Substitutions in a nanobody designed against a bacterial MmcQ/YjbR family protein

The starting design was a 118-residue nanobody that sat on a bacterial DNA-binding protein of the MmcQ/YjbR family, using all three CDR loops and part of its framework. The structures and binding effects described here, however plausible, were computed rather than measured. Numbering is sequential along each chain, not by an antibody scheme.

Target sequence: MDQEDVRRHCLRKRGKITEEFPFDEEVLVYKVHGKIFLLTNVDELPLSMNLKCDPERAVELRERYAAVRPGYHMHKKHWNTVTADGTVPDDVLYGLIDHSYDEVVKGLPAAVRKGLESGRTPQSRNSHETPKRTLRS

Starting binder sequence: QVQLVEYGGGSVQAGGYLRLSCVASGSFSSTMMYGWYRQAPGKERELVASILADGSTNYADSVKGRFTISRDNAKNTVYLQMNSLKPEDTAVYYCAAMIWGEDADFYWGQGTQVTVSS

This is the structural model for those sequences.
């Protein structure tokens, strides 16, 4: 997994997604509706990401993967630093990006969050519009 | 919520000294980094100096050896010591901080004018 893989995955997310360098080309952030869900330093090798995480899951991930550590100089309860050093499968890394996005979306205003959630039901589905499968919140 | 307020701007002659301070106040759990930026008339805002929570620093080439960034975490304050000031240092200086609570975000101060006359 490299920076272009991360970029592609982040830009596919639903909502108002932005890619920004708030500091002089070193720190890259991806935001959903103005809230950071991924921060990386583009000069750092190997690739490292700061991701929001459910606190209990964060503890489990840190115990399972050496490449998952408490957020570097950030709120350690809610944020992990995740290194793409080859010891964590890429599908797990993408899942951690997805989880961070989801955790940030939970904190958005309810009207914004509901607009984003229209695509989350298992389904493709598709939906409000025809007899759809079981609705889940 | 969170405010950054700059202090210490003013006018000095070339070769002079100023010390800027920036106080972060409000509800937050930690500050990952502070930065000082500046914007001269007709120019883009540029990073001058930054300092991470661990004390590591970065400086623009134009100020290396003349400016020193430091922080006092107990006071939620960042400083910029500006020595050997030049007319080209004339700008509005802005404090910025990356502040982490449950969410992460960037905050900017209102700016303070620094004027260096020849």
């Amino acid at each position: 997994m490299d920076q272009e893989d991360v970029r592609r995955h982040c830009l596919r997310k639903r909502g108002k997604i932005t890619e920004e360098f708030p500091f002089d080309e070193e720190v890259l952030v991806y935001k959903v509706h103005g809230k950071i869900f991924l921060l990386t330093n583009v000069d750092e090798l190997p690739l490292s990401m700061n991701l929001k995480c459910d606190p209990e899951r964060a503890v489990e991930l840190r115990e399972r993967y050496a490449a998952v550590r408490p957020g570097y100089h950030m709120h350690k309860k809610h944020w992990n630093t995740v290194t793409a050093d080859g010891t964590v499968p890429d599908d797990v890394l993408y899942g951690l990006i997805d989880h961070s996005y989801d955790e940030v979306v939970k904190g958005l205003p309810a009207a914004v969050r509901k607009g984003l959630e229209s695509g989350r039901t298992p389904q493709s589905r598709n939906s409000h519009e025809t007899p759809k499968r079981t609705l889940r919140s | 919520q969170v405010q950054l307020v700059e202090y210490g701007g003013g006018s000095v002659q070339a070769g002079g000294y100023l010390r800027l301070s920036c106080v972060a106040s409000g509800s937050f759990s930690s500050t990952m980094m502070y930065g000082w930026y500046r914007q001269a008339p007709g120019k883009e805002r540029e990073l001058v100096a930054s300092i991470l929570a661990d004390g590591s620093t970065n400086y623009a080439d134009s100020v290396k050896g003349r400016f020193t960034i430091s922080r006092d975490n107990a006071k939620n304050t960042v400083y910029l010591q500006m020595n050997s000031l030049k007319p080209e240092d004339t700008a509005v200086y802005y404090c910025a901080a990356m502040i982490w609570g449950e969410d992460a975000d960037f905050y900017w101060g209102q700016g303070t004018q620094v004027t260096v006359s020849s």

Binder M33, Y37, L47 and F106 gathered around the target loop P22 to D24, while binder M32, A53 and D54 met target Y72 and H73. In CDR3, M98, W100 and A104 covered a hydrophobic surface formed by target I36, L39, M74 and W79, and D103 made a salt bridge with target K52. Every substitution was in the binder, and each variant was compared with the reference, the best design up to that point.

Trial 1 made M33->F in CDR1, where methionine lay against target F23. The predicted outcome was a loss of affinity, and the starting design remained the reference. No reliable pose emerged, so contacts could not explain the loss. A rigid ring may have fitted poorly among the neighbours present in this design.

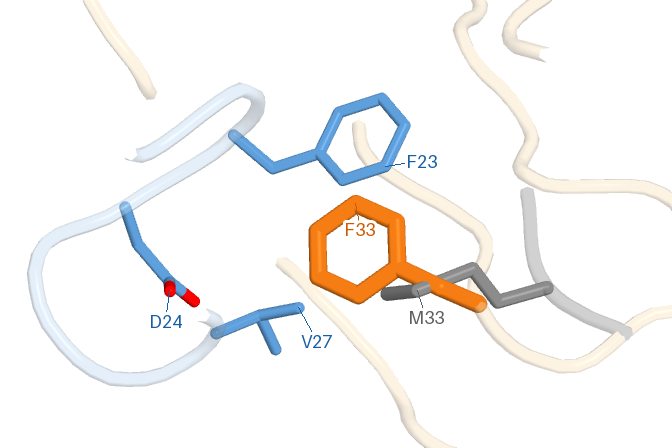
Binder M33->F near target F23, D24 and V27, with the old side chain gray, the new one orange and target residues blue. In every panel, a dashed line is a polar contact in that particular model; the text goes by what most predictions agree on, which may be fewer bonds.

Trial 2 combined A53->P, W100->H and G101->D. A53 in CDR2 rested on target H73, W100 on target L39, M74 and W79, and G101 grazed target H75 and W79. The variant was predicted to perform far worse than the reference and was dropped. Its pose was uncertain. Polar histidine may have suited the hydrophobic surface poorly, though either accompanying substitution could have strained a loop.

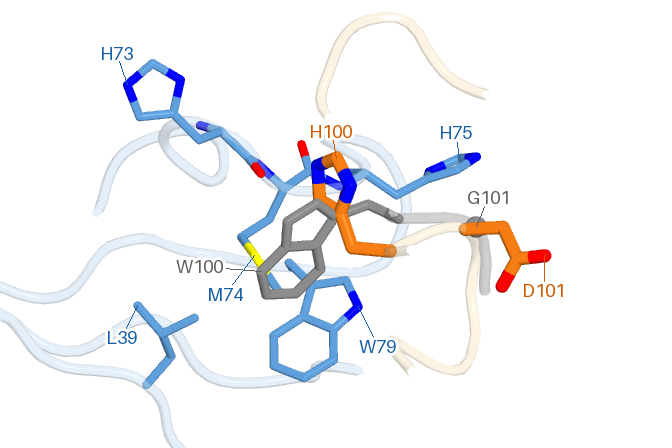
Binder W100->H and G101->D with target L39, H73, M74, H75 and W79.

Trial 3 introduced G101->P alone, at the CDR3 glycine that brushed target H75 and W79. The modelled complex was much weaker, and glycine stayed. No dependable pose was found. Proline restricts the backbone and lacks an amide hydrogen, so CDR3 probably could not keep its shape.

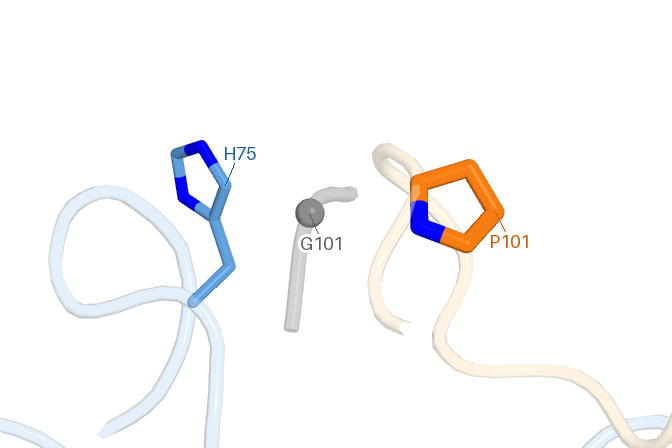
Binder G101->P beside target H75.

Trial 4 combined N58->Y, W100->F and E102->R. N58 in CDR2 had no steady contact, W100 covered target L39, M74 and W79, and E102 lay on target H78 with backbone hydrogen bonds to target K52 and W79. Predicted binding moved upward, and the variant became the reference. Y58 reached target D24, while F100 kept the tryptophan's partners, added target I36 and formed a backbone-to-backbone hydrogen bond with target H75. R102 retained target K52 and H78 but not W79. Binder S30 also engaged target H73, and binder M32 met target M74. The smaller ring may have let CDR3 seat more closely, but no substitution was isolated.

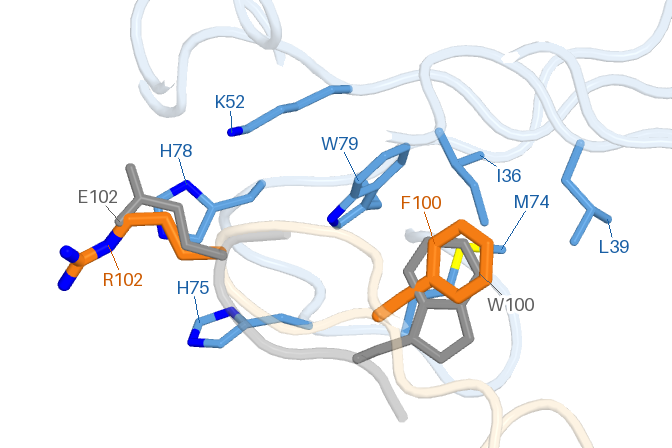
Binder W100->F and E102->R with target I36, L39, K52, M74, H75, H78 and W79.

Trial 5 made L52->M, F100->L and D105->I. L52 touched target V27, F100 occupied the hydrophobic surface, and D105 formed a salt bridge with target K35. Together these lowered predicted binding sharply, and none was kept. The variant could not be placed reliably. Losing both an aromatic ring and a charge pair was a plausible cause.

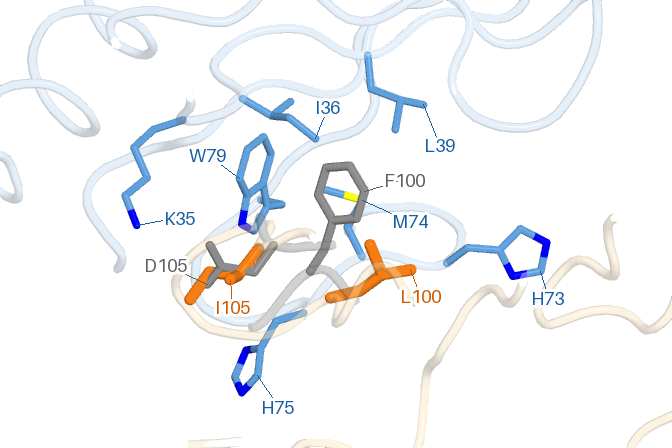
Binder F100->L and D105->I with target K35, I36, L39, H73, M74, H75 and W79.

Trial 6 combined S29->F, A53->I and F106->L. S29 in CDR1 skimmed target M74 and H75, A53 met target H73, and F106 lay on target P22 and F23. The model indicated little effect on binding, so the reference stood. F29 gained target H75 and I53 kept H73, but L106 held only target F23, and binder S30 lost its hydrogen bond. Gains and losses may have cancelled.

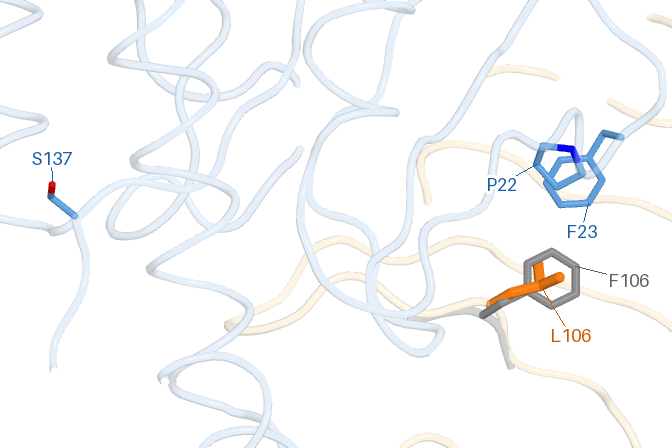
Binder F106->L with target P22, F23 and S137.

Trial 7 made G35->W, at a CDR1 glycine in marginal contact with target F23. The predicted outcome was a large loss of affinity, and the substitution was discarded. No credible pose resulted. The bulky indole probably took up space needed by target F23 or by neighbouring binder residues.

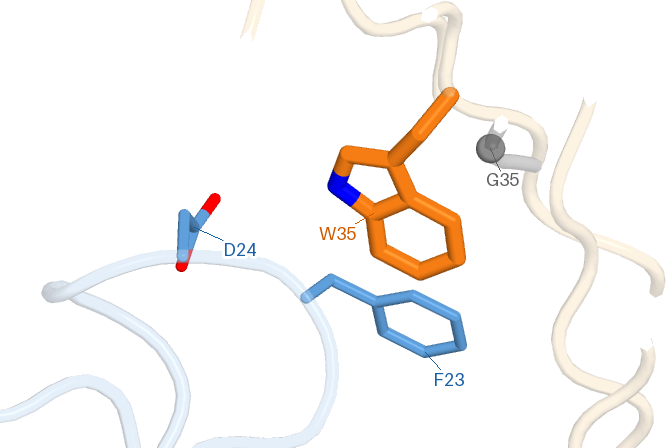
Binder G35->W near target F23 and D24.

Trial 8 tested S29->T, where serine only brushed target M74 and H75. The variant was predicted to perform on par with the reference and was not adopted. Threonine stayed equally peripheral, its extra methyl group apparently too short to add packing.

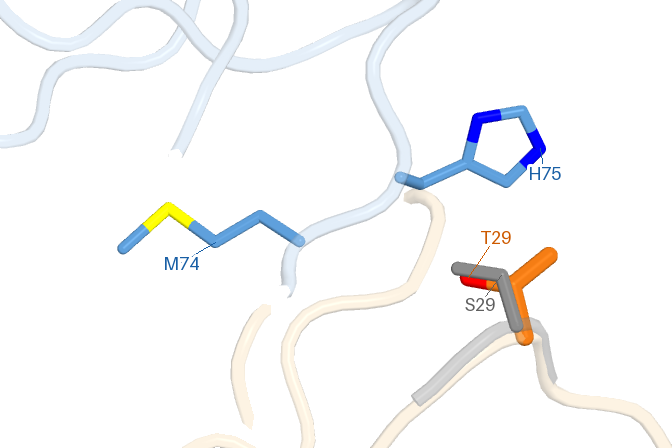
Binder S29->T near target M74 and H75.

Trial 9 combined S30->K, M32->A and R102->G. S30 touched target H73 and hydrogen-bonded to its backbone, M32 met target M74, and R102 engaged target K52 and H78. The modelled complex was much weaker, and the reference was retained. Without a trustworthy pose the cause stayed open, although shortening two side chains probably removed packing, and glycine may have loosened CDR3.

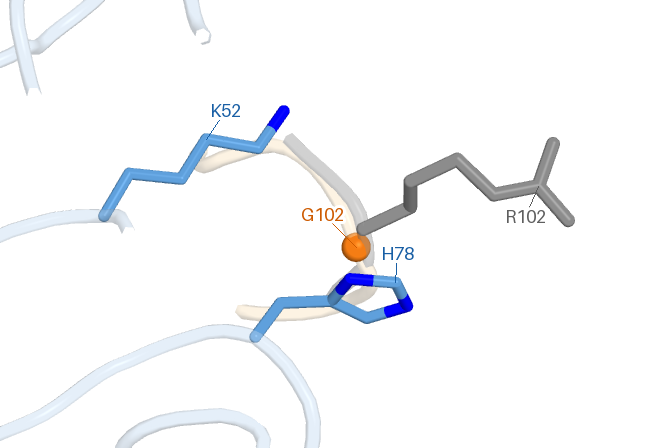
Binder R102->G with target K52 and H78.

Trial 10 made T31->V, Y34->F and F106->Y. T31 and Y34 in CDR1 grazed target H73 and F23, respectively, and F106 rested on target P22 and F23. Predicted binding moved neither up nor down, and none was carried forward. V31 and F34 made no steady contact, while Y106 kept target P22 and exchanged F23 for K31 and I36. Binder L47 gained target D24 as binder S30 and L52 lost packing, suggesting that contacts were merely redistributed.

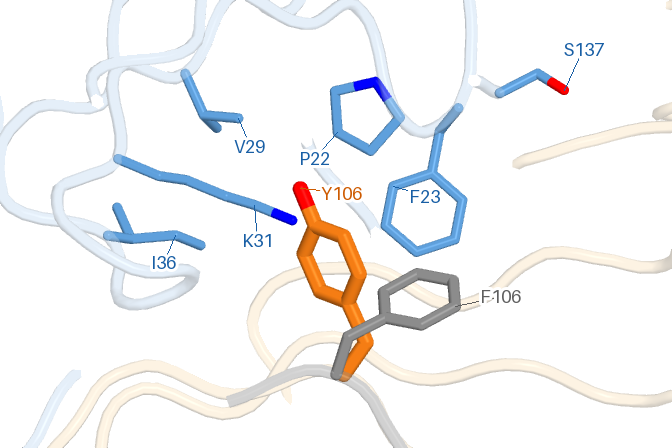
Binder F106->Y with target P22, F23, V29, K31, I36 and S137.

Trial 11 combined S30->E, F100->W and F106->H. S30 bonded to target H73, F100 spanned target I36, L39, M74, H75 and W79, and F106 met target P22 and F23. The set lowered predicted binding greatly and was rejected. No pose was convincing. Because tryptophan had been accommodated in the starting design, polar histidine beside target F23 or the longer, charged side chain at binder position 30 may have contributed.

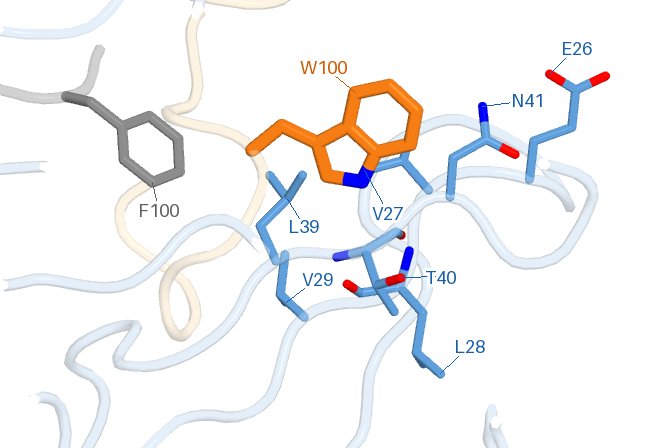
Binder F100->W, with the variant laid onto the earlier design's pose, shown with target E26, V27, L28, V29, L39, T40 and N41.

Trial 12 introduced S30->D alone, at the serine bonded to the backbone of target H73. The model suggested no real effect on binding, and serine stayed. Aspartate also touched and hydrogen-bonded to target H73, so one short polar group appeared to stand in for another.

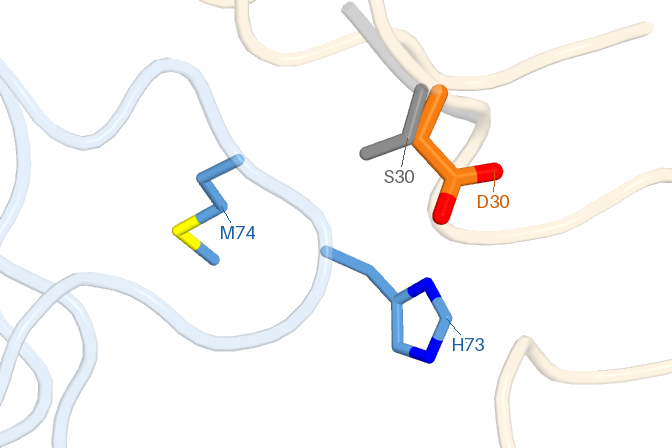
Binder S30->D with target H73 and M74.

Trial 13 combined S29->F, M32->L and M98->L. S29 skimmed target M74 and H75, M32 lay on target M74, and M98 reached target P22, F23, I36 and L39. The predicted outcome was a gain of affinity, and all three entered the reference. F29 rested on target H75, L32 shifted to target L39, and L98 kept only target F23. Leucine is less flexible than methionine and may have cost less to order. Credit could not be divided, and F29 had also appeared in the neutral trial 6.

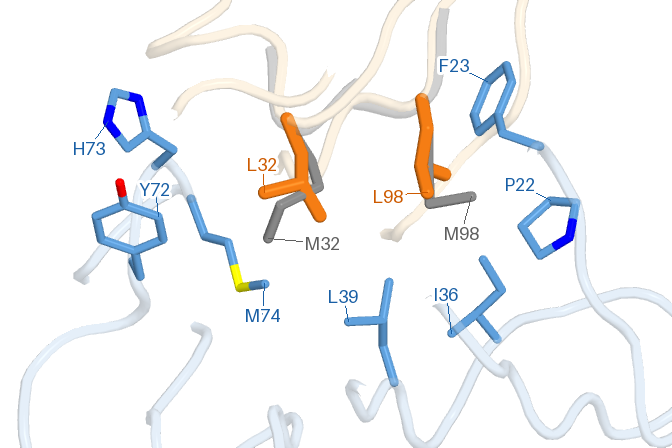
Binder M98->L and M32->L with target P22, F23, I36, L39, Y72, H73 and M74.

Trial 14 made F106->I, where phenylalanine now touched only target F23. The variant was predicted to outperform the reference and replaced it. Isoleucine contacted both target P22 and F23, although binder L52 lost target V27. Its compact, beta-branched shape probably fitted this loop better. Leucine and tyrosine, tested alongside other substitutions, had each reached only one of the pair.

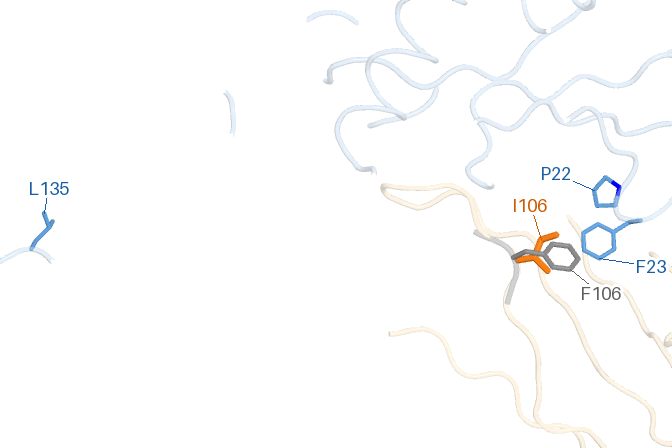
Binder F106->I with target P22, F23 and L135.

Trial 15 tested S30->G, at a serine that by then only grazed target H73. The modelled complex was essentially no different, and the reference was unchanged. Glycine kept the same faint contact, suggesting that the hydroxyl contributed little in this design.

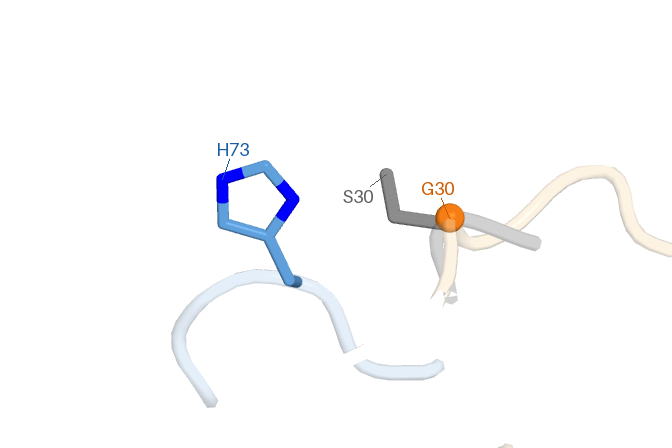
Binder S30->G beside target H73.

Trial 16 made S50->F in CDR2, where serine lay against target F23 and hydrogen-bonded to its backbone. Predicted binding moved steeply downward, and serine was kept. F50 touched target F23 and E26 but could not form the bond. Binder A96 and I106 lost target F23, although binder L47 and L98 gained target D24 and L39, respectively. The ring probably displaced target F23 from its pocket.

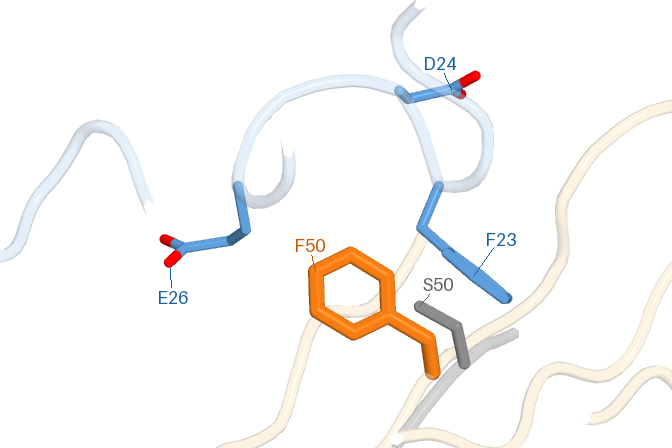
Binder S50->F with target F23, D24 and E26.

Trial 17 combined F29->I, Y34->L and F100->L. F29 rested on target H75, Y34 brushed target F23, and F100 covered target I36, L39, M74 and W79 while bonding to H75. These lowered predicted binding markedly and were not retained. I29 had no steady contact, and L34 remained marginal. L100 kept the backbone bond and target M74 and W79, but lost I36 and L39. Leucine seemed too small to span this surface, consistent with trial 5, though it was never tested alone.

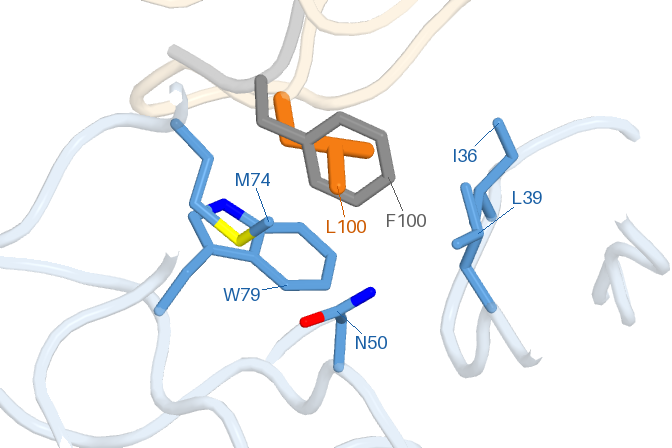
Binder F100->L with target I36, L39, N50, M74 and W79.

Trial 18 returned to M33->F, with methionine now touching target F23 and V27. According to the model it likely enhanced binding, and the variant became the reference. F33 kept both partners, while binder Y37 lost its packing on target F23, so the contacts alone did not explain the gain. The contrast with trial 1 suggested that intervening substitutions had let the ring fit against target F23.

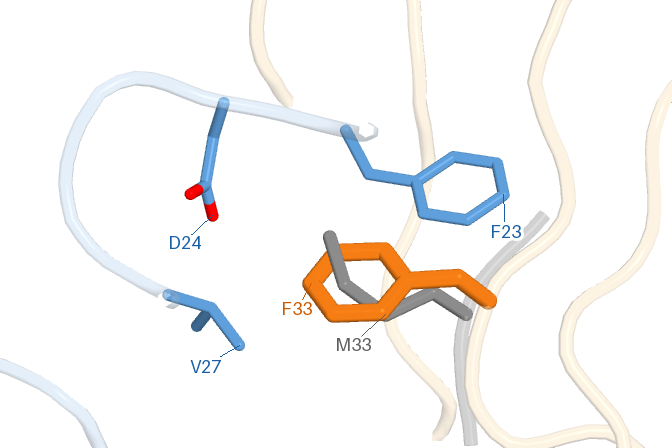
Binder M33->F with target F23, D24 and V27.

The trial 18 variant was the best overall and was predicted to bind far better than the starting design, with a confidently modelled interface. It carried S29->F, M32->L, M33->F, N58->Y, M98->L, W100->F, E102->R and F106->I.

Final binder sequence: QVQLVEYGGGSVQAGGYLRLSCVASGSFFSTLFYGWYRQAPGKERELVASILADGSTYYADSVKGRFTISRDNAKNTVYLQMNSLKPEDTAVYYCAALIFGRDADIYWGQGTQVTVSS

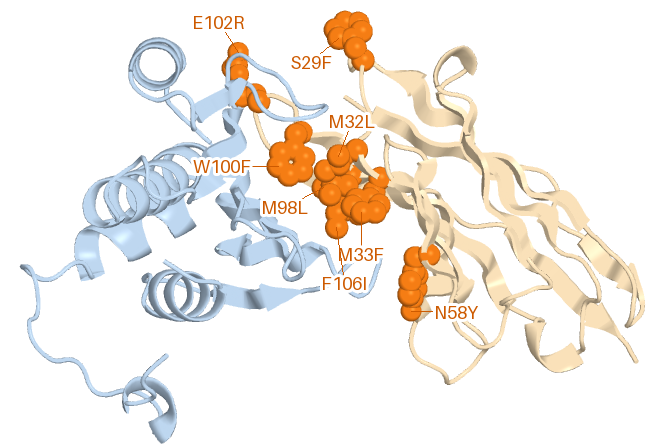
The whole final complex, with the target pale blue, the binder pale orange and side chains that differ from the start as orange spheres.

The predictions favored a close-fitting, largely hydrophobic pocket for target F23, formed by binder F33, L47, A96, L98 and I106, with binder Y37 and S50 hydrogen-bonding to the backbone of target P22 and F23. They also favored phenylalanine at binder position 100, spanning target I36, L39, M74 and W79, with small A104 alongside. Around these patches, the best design paired binder D103 and D105 with target K52 and K35, bonded the backbone of G101 and R102 to target W79 and K52, and laid Y58 on target D24 and E25 and L32 on target Y72. Binder position 30 tolerated serine, aspartate or glycine.

The predictions disfavored bulky rings at binder positions 35 and 50 and proline at 101. Less certainly, since they came only in combinations, they also disfavored leucine or histidine at 100, histidine at 106 and loss of the acid at 105. Phenylalanine at 33 was favored only once other positions had changed, so a rejected substitution can merit another trial in a new setting.